The surface that the binder covered on the UPF0122 protein DDY70_04280, from Eubacteriales, was mostly helical: a patch of leucines and aromatic rings, bordered by charged side chains and by loops with backbone groups open to hydrogen bonding. Every structure and every effect on binding that follows was predicted by a model, and none was measured in an experiment.

The target had this sequence: MFEKNMKIAYLLDFYGDVLDEKCARIMEAYYEDDLSLAEIAEGEKISRQGVRHIIKKGEEELSFLEEKLGLAAHYKELSALAEELSATAADLLSRGDQKTAEVLTDAAKTILNKGV

The starting design was a 93-residue minibinder: SSEEEELVKVFRKFMKALKGDRKLNREVLKLLAEIFKLLDELEEEAEDEEEIEEIKEEIEELVEKILEKMSKVPGFKPYQERFYEILMELVNQ

Here is the predicted structure of the unmutated complex.
Amino acid sequence: MFEKNMKIAYLLDFYGDVLDEKCARIMEAYYEDDLSLAEIAEGEKISRQGVRHIIKKGEEELSFLEEKLGLAAHYKELSALAEELSATAADLLSRGDQKTAEVLTDAAKTILNKGV
Amino acid sequence: SSEEEELVKVFRKFMKALKGDRKLNREVLKLLAEIFKLLDELEEEAEDEEEIEEIKEEIEELVEKILEKMSKVPGFKPYQERFYEILMELVNQ
Repeated sequence: MFEKNMKIAYLLDFYGDVLDEKCARIMEAYYEDDLSLAEIAEGEKISRQGVRHIIKKGEEELSFLEEKLGLAAHYKELSALAEELSATAADLLSRGDQKTAEVLTDAAKTILNKGV
Repeated sequence: SSEEEELVKVFRKFMKALKGDRKLNREVLKLLAEIFKLLDELEEEAEDEEEIEEIKEEIEELVEKILEKMSKVPGFKPYQERFYEILMELVNQ
């Protein structure tokens, strides 16, 4: 019944600092280290139900912030654009247009470095 | 709304400027979370003038705390006035 939402692992990269230390540790154990609820409960010396509660509250806080700020969605859009530019640059390079390829490669890097 | 879109742009720039300062990032995210919760409460639940004014005062206090944290970030001072203006416009809608 309790299912792992891999979108949450992505949100941790953007908002994980909002979580208090215990919640962050438990969320990392669950989403990044792939520990079971039972394993986390043993390590934290709390019940499995307590672990579920902490994880669910962390998920809700991360999802709320993404709903309001959209940082993860925005970065995903910029990453897709940068990938498209890089693919076009690789094609241009294969055709011998090194100058144009370098311009697009630099643009892709600029988007990822400044586009937030 | 265009105010909300502009607010998000300012926040994204601020959050990028906070890279590498996890403590400040945590403090700002907690303040923003509280502000957004109060804005939702103001829009959806508050009905009498006294309650509305109390919520607005609480938001303004939180905004002042964010402005103080912005003052600690090099090059972000020019965004403080605009950030305040946008948030207070949202509060007064």

Two binder helices made the contacts. From the first, F11, R12 and M15 lay over the target's L69, L71 and H74. The second ran from the target's D17, met by binder R22, N25 and R26, to the target's F64 and K68, met by binder F36, K37 and D40. A script chose the mutations, and each trial was built on and compared with the best design so far, which I'll call the working design.

Trial 1 was K16F, in the first helix, where the lysine had rested against the target's K114 and V116. Predicted binding was stronger, and the mutation was kept. The phenylalanine lay against the target's H74 and Y75, whose rings probably offered better packing than the flexible lysine had found.

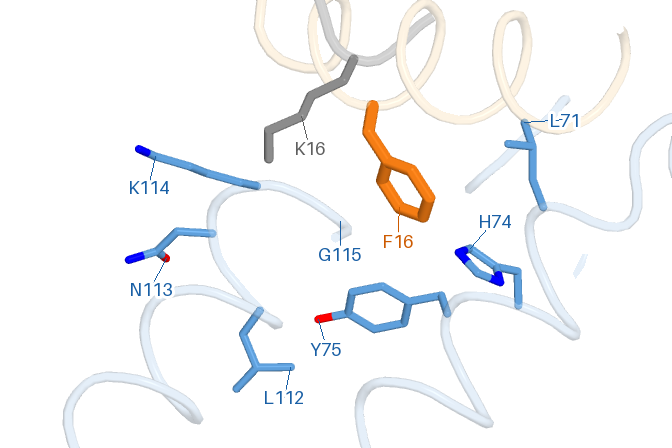
K16F near target H74, Y75 and K114, with the old side chain in gray, the new one in orange and target residues in blue. Each close-up shows one of several predicted models, with close polar atoms joined by dashes; only those that persist from model to model count as bonds in the text.

Trial 2 was A33Q+G75E. A33, in the second helix, had only grazed the target's F64 and L65, while G75, in the fourth, had no consistent contact. The pair scored above the working design, and both were carried forward. Q33 hydrogen-bonded to the target's E61 and leaned on its F64, whereas E75 found no partner. That made the longer reach of glutamine the likelier cause, though it was not tested alone.

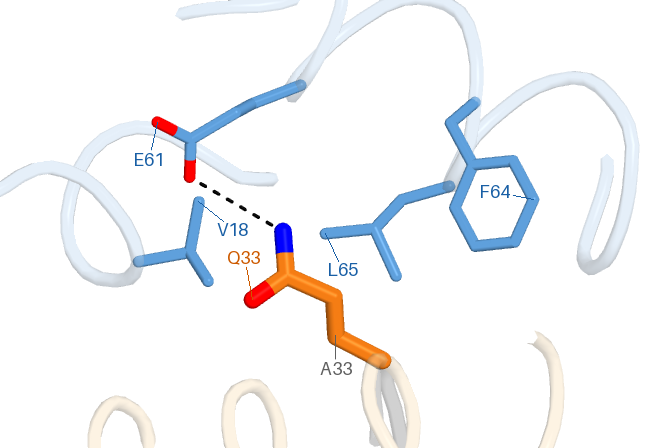
A33Q beside target E61, F64 and L65.

In trial 3, F16L+K30E replaced a ring that now touched the target's Y75, K114 and G115, and a second-helix lysine that hydrogen-bonded to the backbone of target V18. Predicted binding came out weaker. L16 retained only target G115, E30 hardly reached V18, and binder Q33 lost its bond to target E61. Either mutation could have been responsible.

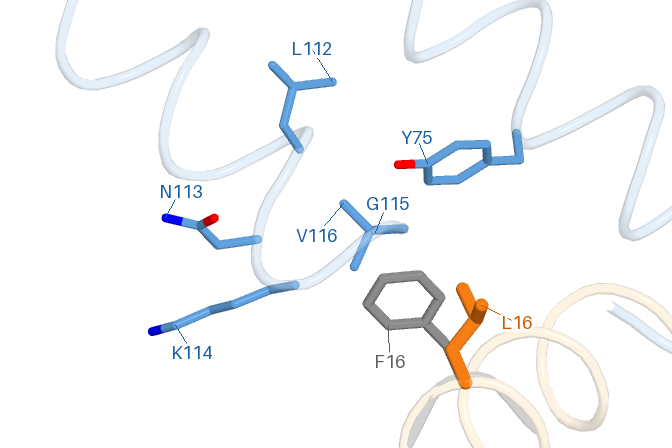
F16L with target Y75, K114 and G115.

Trial 4, F11D+K13Y, changed the first helix, where F11 had sat against the target's L69 and K13 had brushed its V116. It scored below the working design. Neither new side chain held a lasting contact. Putting a carboxylate beside a leucine plausibly cost hydrophobic burial, although the tyrosine may have contributed.

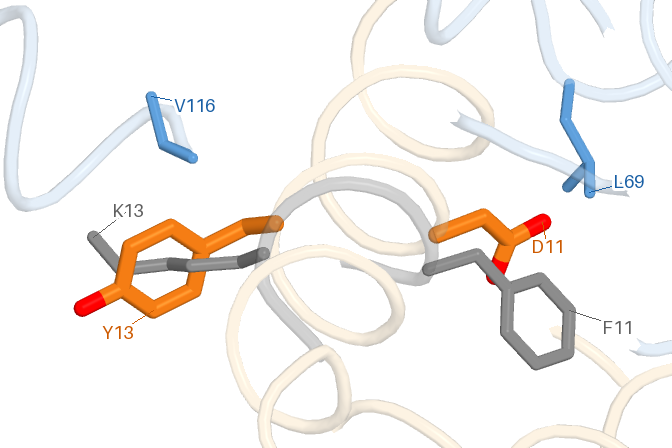
F11D+K13Y with target L69 and V116.

Trial 5 brought R26K+K37M to the second helix. R26 had hydrogen-bonded to the backbone of the target's D17, V18 and L19, and K37 had lain against its F64. Predicted binding was essentially unchanged, so the working design stood. K26 kept the bonds to target D17 and L19, and M37 still covered target F64. Both replacements apparently preserved what mattered: a long, positive donor at 26 and a run of carbon at 37.

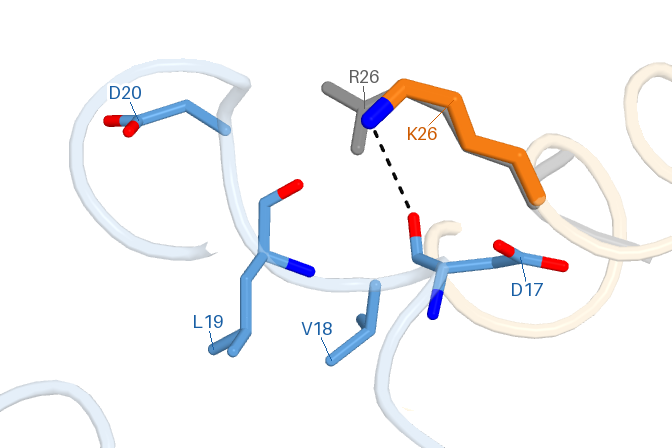
R26K alongside target D17, V18 and L19.

Next came N25D+L29R in trial 6, also in the second helix. N25 had hydrogen-bonded to the target's D17, and L29 had nestled against its Y15 and V18. Predicted binding was far weaker. The binder could not be placed reliably, leaving no new contacts to read. Chemistry suggested two problems: an acid facing an acid, and a charge pushed into a hydrophobic patch.

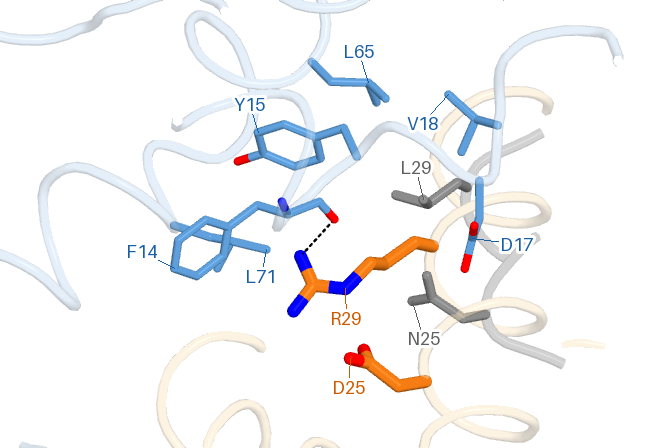
N25D+L29R near target Y15, D17 and V18.

Trial 7, L29R+F36Y, altered that same leucine over the target's Y15 and V18, along with a second-helix ring that touched the target's F64, K68 and L69. This design scored far below the working design. Its position on the target was uncertain. The arginine shared with trial 6 was a natural suspect, but the added hydroxyl could also have been costly to bury.

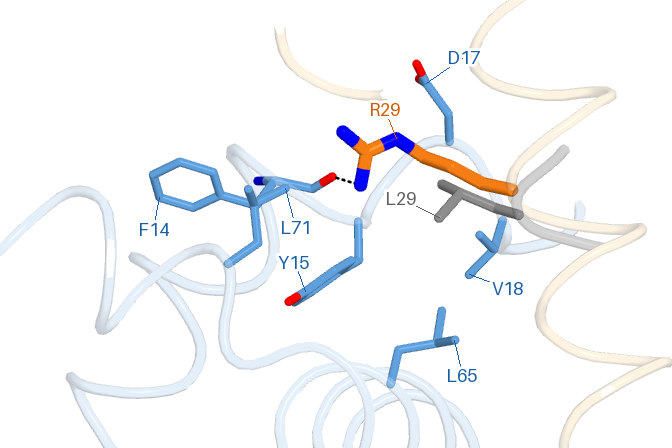
L29R among target Y15, V18 and L65.

In trial 8, N25Y+K37R exchanged the asparagine bonded to target D17 and the lysine resting on target F64. It scored about level with the working design and was not adopted. Y25 bonded to the backbone of target F14, and R37 stayed on F64. Elsewhere, binder K19, L29 and L32 gained contacts with target L112, L65 and L69, respectively, while binder K30 lost its backbone bond and Q33 its packing. Gains and losses may have cancelled.

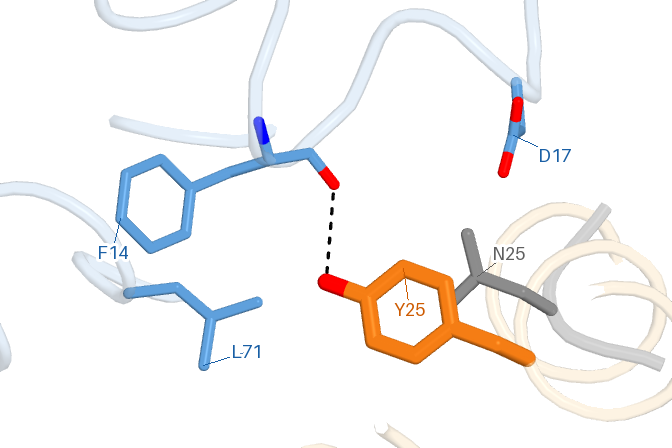
N25Y with target F14, D17 and L71.

Trial 9 was R26F+F36Y, at the arginine that held the target's backbone from D17 to L19 and the ring set against its F64, K68 and L69. The result was much weaker predicted binding. F26 touched target D17 and V18 but had no side-chain donor for the backbone bonds, a likely cost. Y36 kept the old ring's neighbours, so the contacts did not reveal any harm from its hydroxyl.

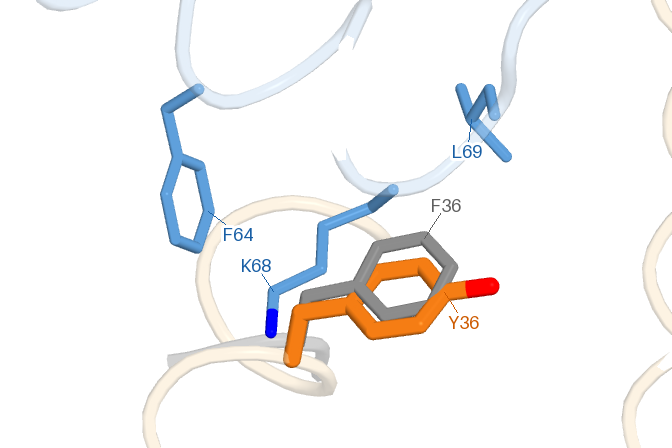
F36Y against target F64, K68 and L69.

Trial 10, R26I+F36H, returned to those two residues, one bonded to the backbone around target D17 and the other seated by target F64, K68 and L69. It fell far below the working design, and no dependable arrangement of the complex emerged. Isoleucine could not replace the arginine's hydrogen bonds, and histidine offered less hydrophobic surface, so both may have hurt.

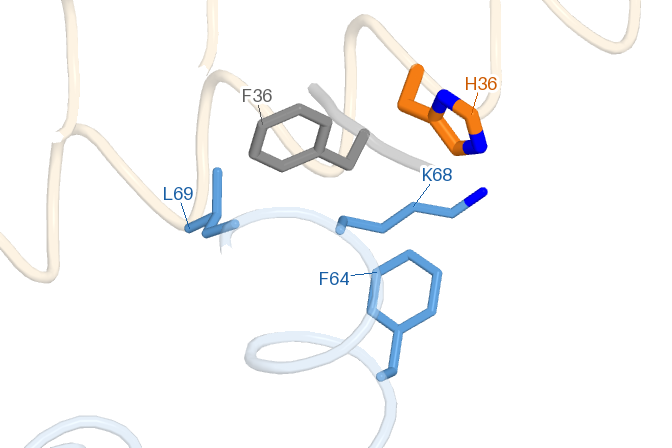
F36H beside target F64, K68 and L69.

Trial 11 made F36H alone, changing just the ring that met the target's F64, K68 and L69. Predicted binding was far weaker, with the binder's placement unresolved. This mutation was therefore enough by itself for a large loss. A smaller, more polar ring probably suited those nonpolar neighbours, including the lysine's carbon chain, poorly.

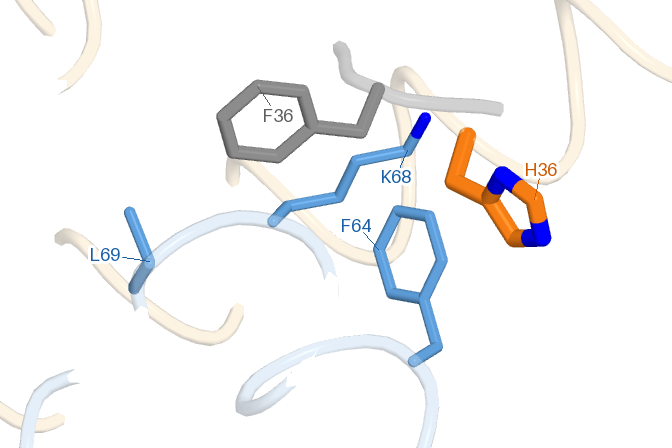
F36H and the nearby target residues F64, K68 and L69.

Trial 12 was F16L+K30Y. F16 had touched the target's Y75, K114 and G115, and K30 had bonded to the backbone of its V18. The variant scored below the working design. L16 only skimmed target Y75 and G115, and Y30 made glancing contact with V18. As in trial 3, ring packing and a backbone bond disappeared together, so their effects could not be separated.

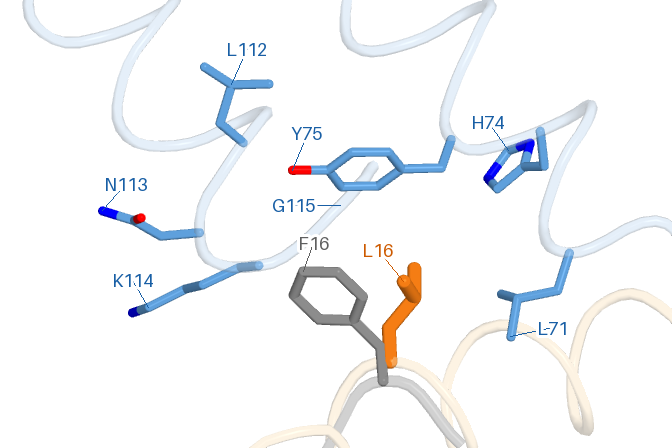
F16L near target H74, Y75 and G115.

In trial 13, R22N+Q33M replaced a second-helix arginine that formed a salt bridge with target D17, and the glutamine that met target E61 and F64. Predicted binding weakened sharply. N22 lost touch with the target, and binder N25 also let go of D17. M33 lay against target F64 and L65 without the bond to E61. The added hydrophobic contact apparently could not repay the polar losses.

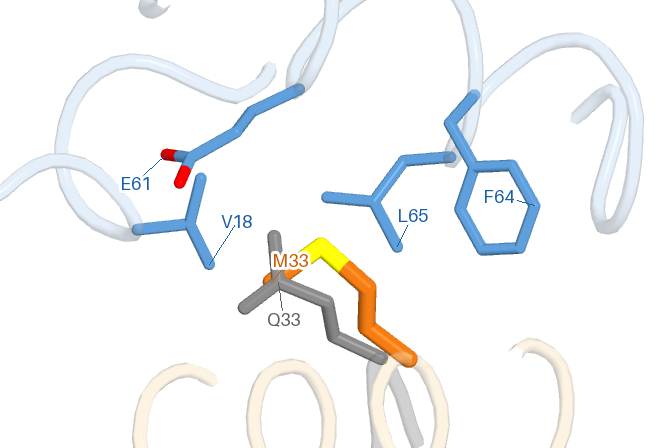
Q33M with target E61, F64 and L65.

Trial 14, L29R+Q33R, changed the leucine on the target's Y15 and V18 and the glutamine bonded to its E61. It scored far below the working design, and the predicted complex was too uncertain to interpret. R33 might in principle have paired with target E61, but every design carrying L29R had fared this way, suggesting that position 29 tolerated charge badly.

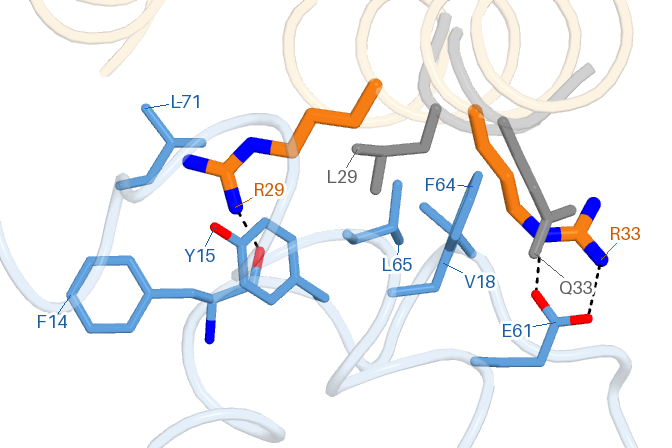
L29R+Q33R near target Y15, V18, E61 and F64.

Trial 15 was R12L+Q33D. In the first helix, R12 had bonded to the backbone of target L69 and lain along its L71 and H74, while Q33 had bonded to target E61. Here predicted binding was much weaker. L12 touched target F14, L71 and H74 but lost the hydrogen bond, and contacts shifted along the first helix. D33 touched target L65 and put a negative charge near E61. Repulsion and the missing bonds were both plausible causes.

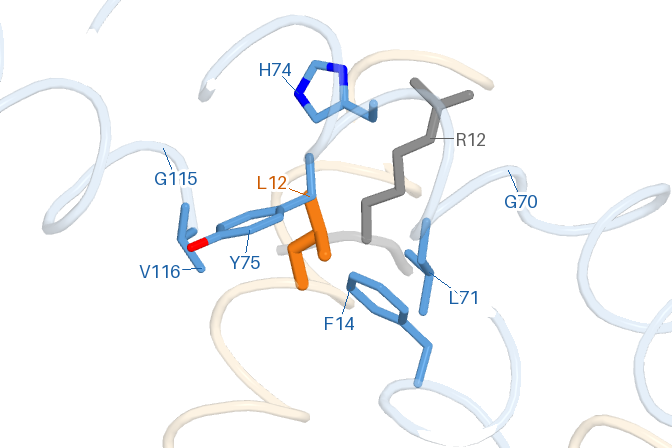
R12L among target F14, L71 and H74.

With Q33L+F36H, trial 16 swapped the partner of target E61 and the ring against target F64, K68 and L69. The design landed far below the working design and had no trustworthy bound position. F36H had done as much alone, so little could be concluded about the leucine.

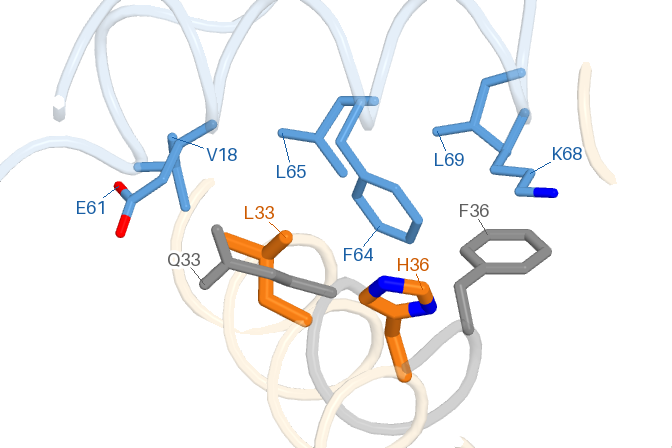
Q33L+F36H with target E61, F64, K68 and L69.

Trial 17 put a single mutation, F36I, where the ring met the target's F64, K68 and L69. Predicted binding proved far weaker, and where the binder sat was unclear. Since isoleucine was also hydrophobic, the site probably depended on the reach and flat shape of phenylalanine.

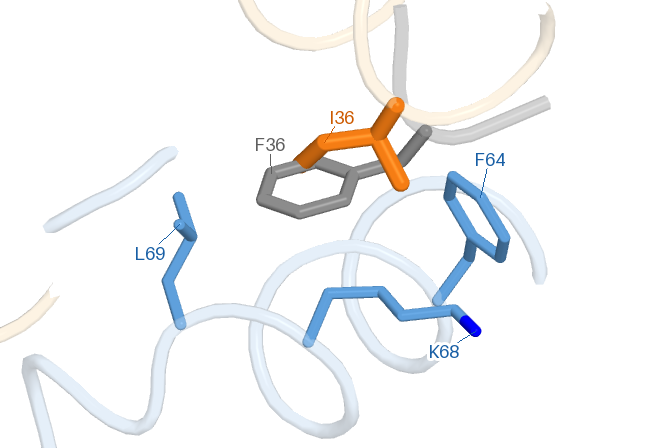
F36I next to target F64, K68 and L69.

Trial 18 was M15L+K37R. M15, in the first helix, had rested on the target's L71, and K37 on its F64. Predicted binding was stronger, and both mutations joined the working design. L15 only lightly touched target L69 and L71, and R37 remained on F64. Binder K13 gained a backbone bond to target V116, binder F16 traded target G115 for V116, and binder L29 reached target D17, while binder K30 lost its backbone bond. A small resettling may have helped, but the contacts singled out neither mutation.

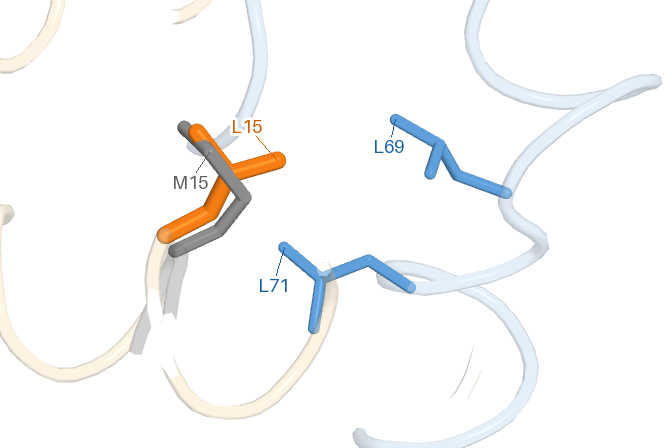
M15L beside target L69 and L71.

That design, carrying M15L+K16F+A33Q+K37R+G75E, was the best overall. It scored far above the start, and its interface was predicted with confidence.

Its sequence was: SSEEEELVKVFRKFLFALKGDRKLNREVLKLLQEIFRLLDELEEEAEDEEEIEEIKEEIEELVEKILEKMSKVPEFKPYQERFYEILMELVNQ

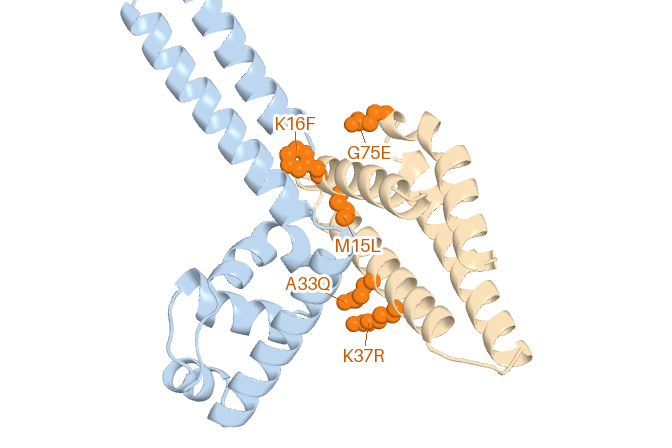
The whole final complex, with the target in pale blue, the binder in pale orange and side chains that differ from the start as orange spheres.

So what did this target want from a binder? The predictions favored a hydrophobic centre, with phenylalanine at binder position 36 against target F64, K68 and L69, and another at 16 near target Y75. Single mutations supported both. Paired mutations pointed, less directly, to leucine at 29 over target Y15 and V18 and phenylalanine at 11 on target L69.

Around that centre, they favored matched polar partners: binder R22 for target D17, arginine or lysine at 26 for the adjoining backbone, binder R12 for the backbone of target L69, and binder Q33 for target E61. The salt bridge from binder D40 to target K68 persisted but was never tested. Binder positions 25 and 37 allowed some variety, and leucine at 15 did well together with arginine at 37. The changes to avoid, on these predictions, were charges on the hydrophobic patch, acids facing target D17 or E61, loss of the hydrogen-bond donors at binder 12 and 26, and, most clearly, a smaller or more polar replacement for the binder's F36.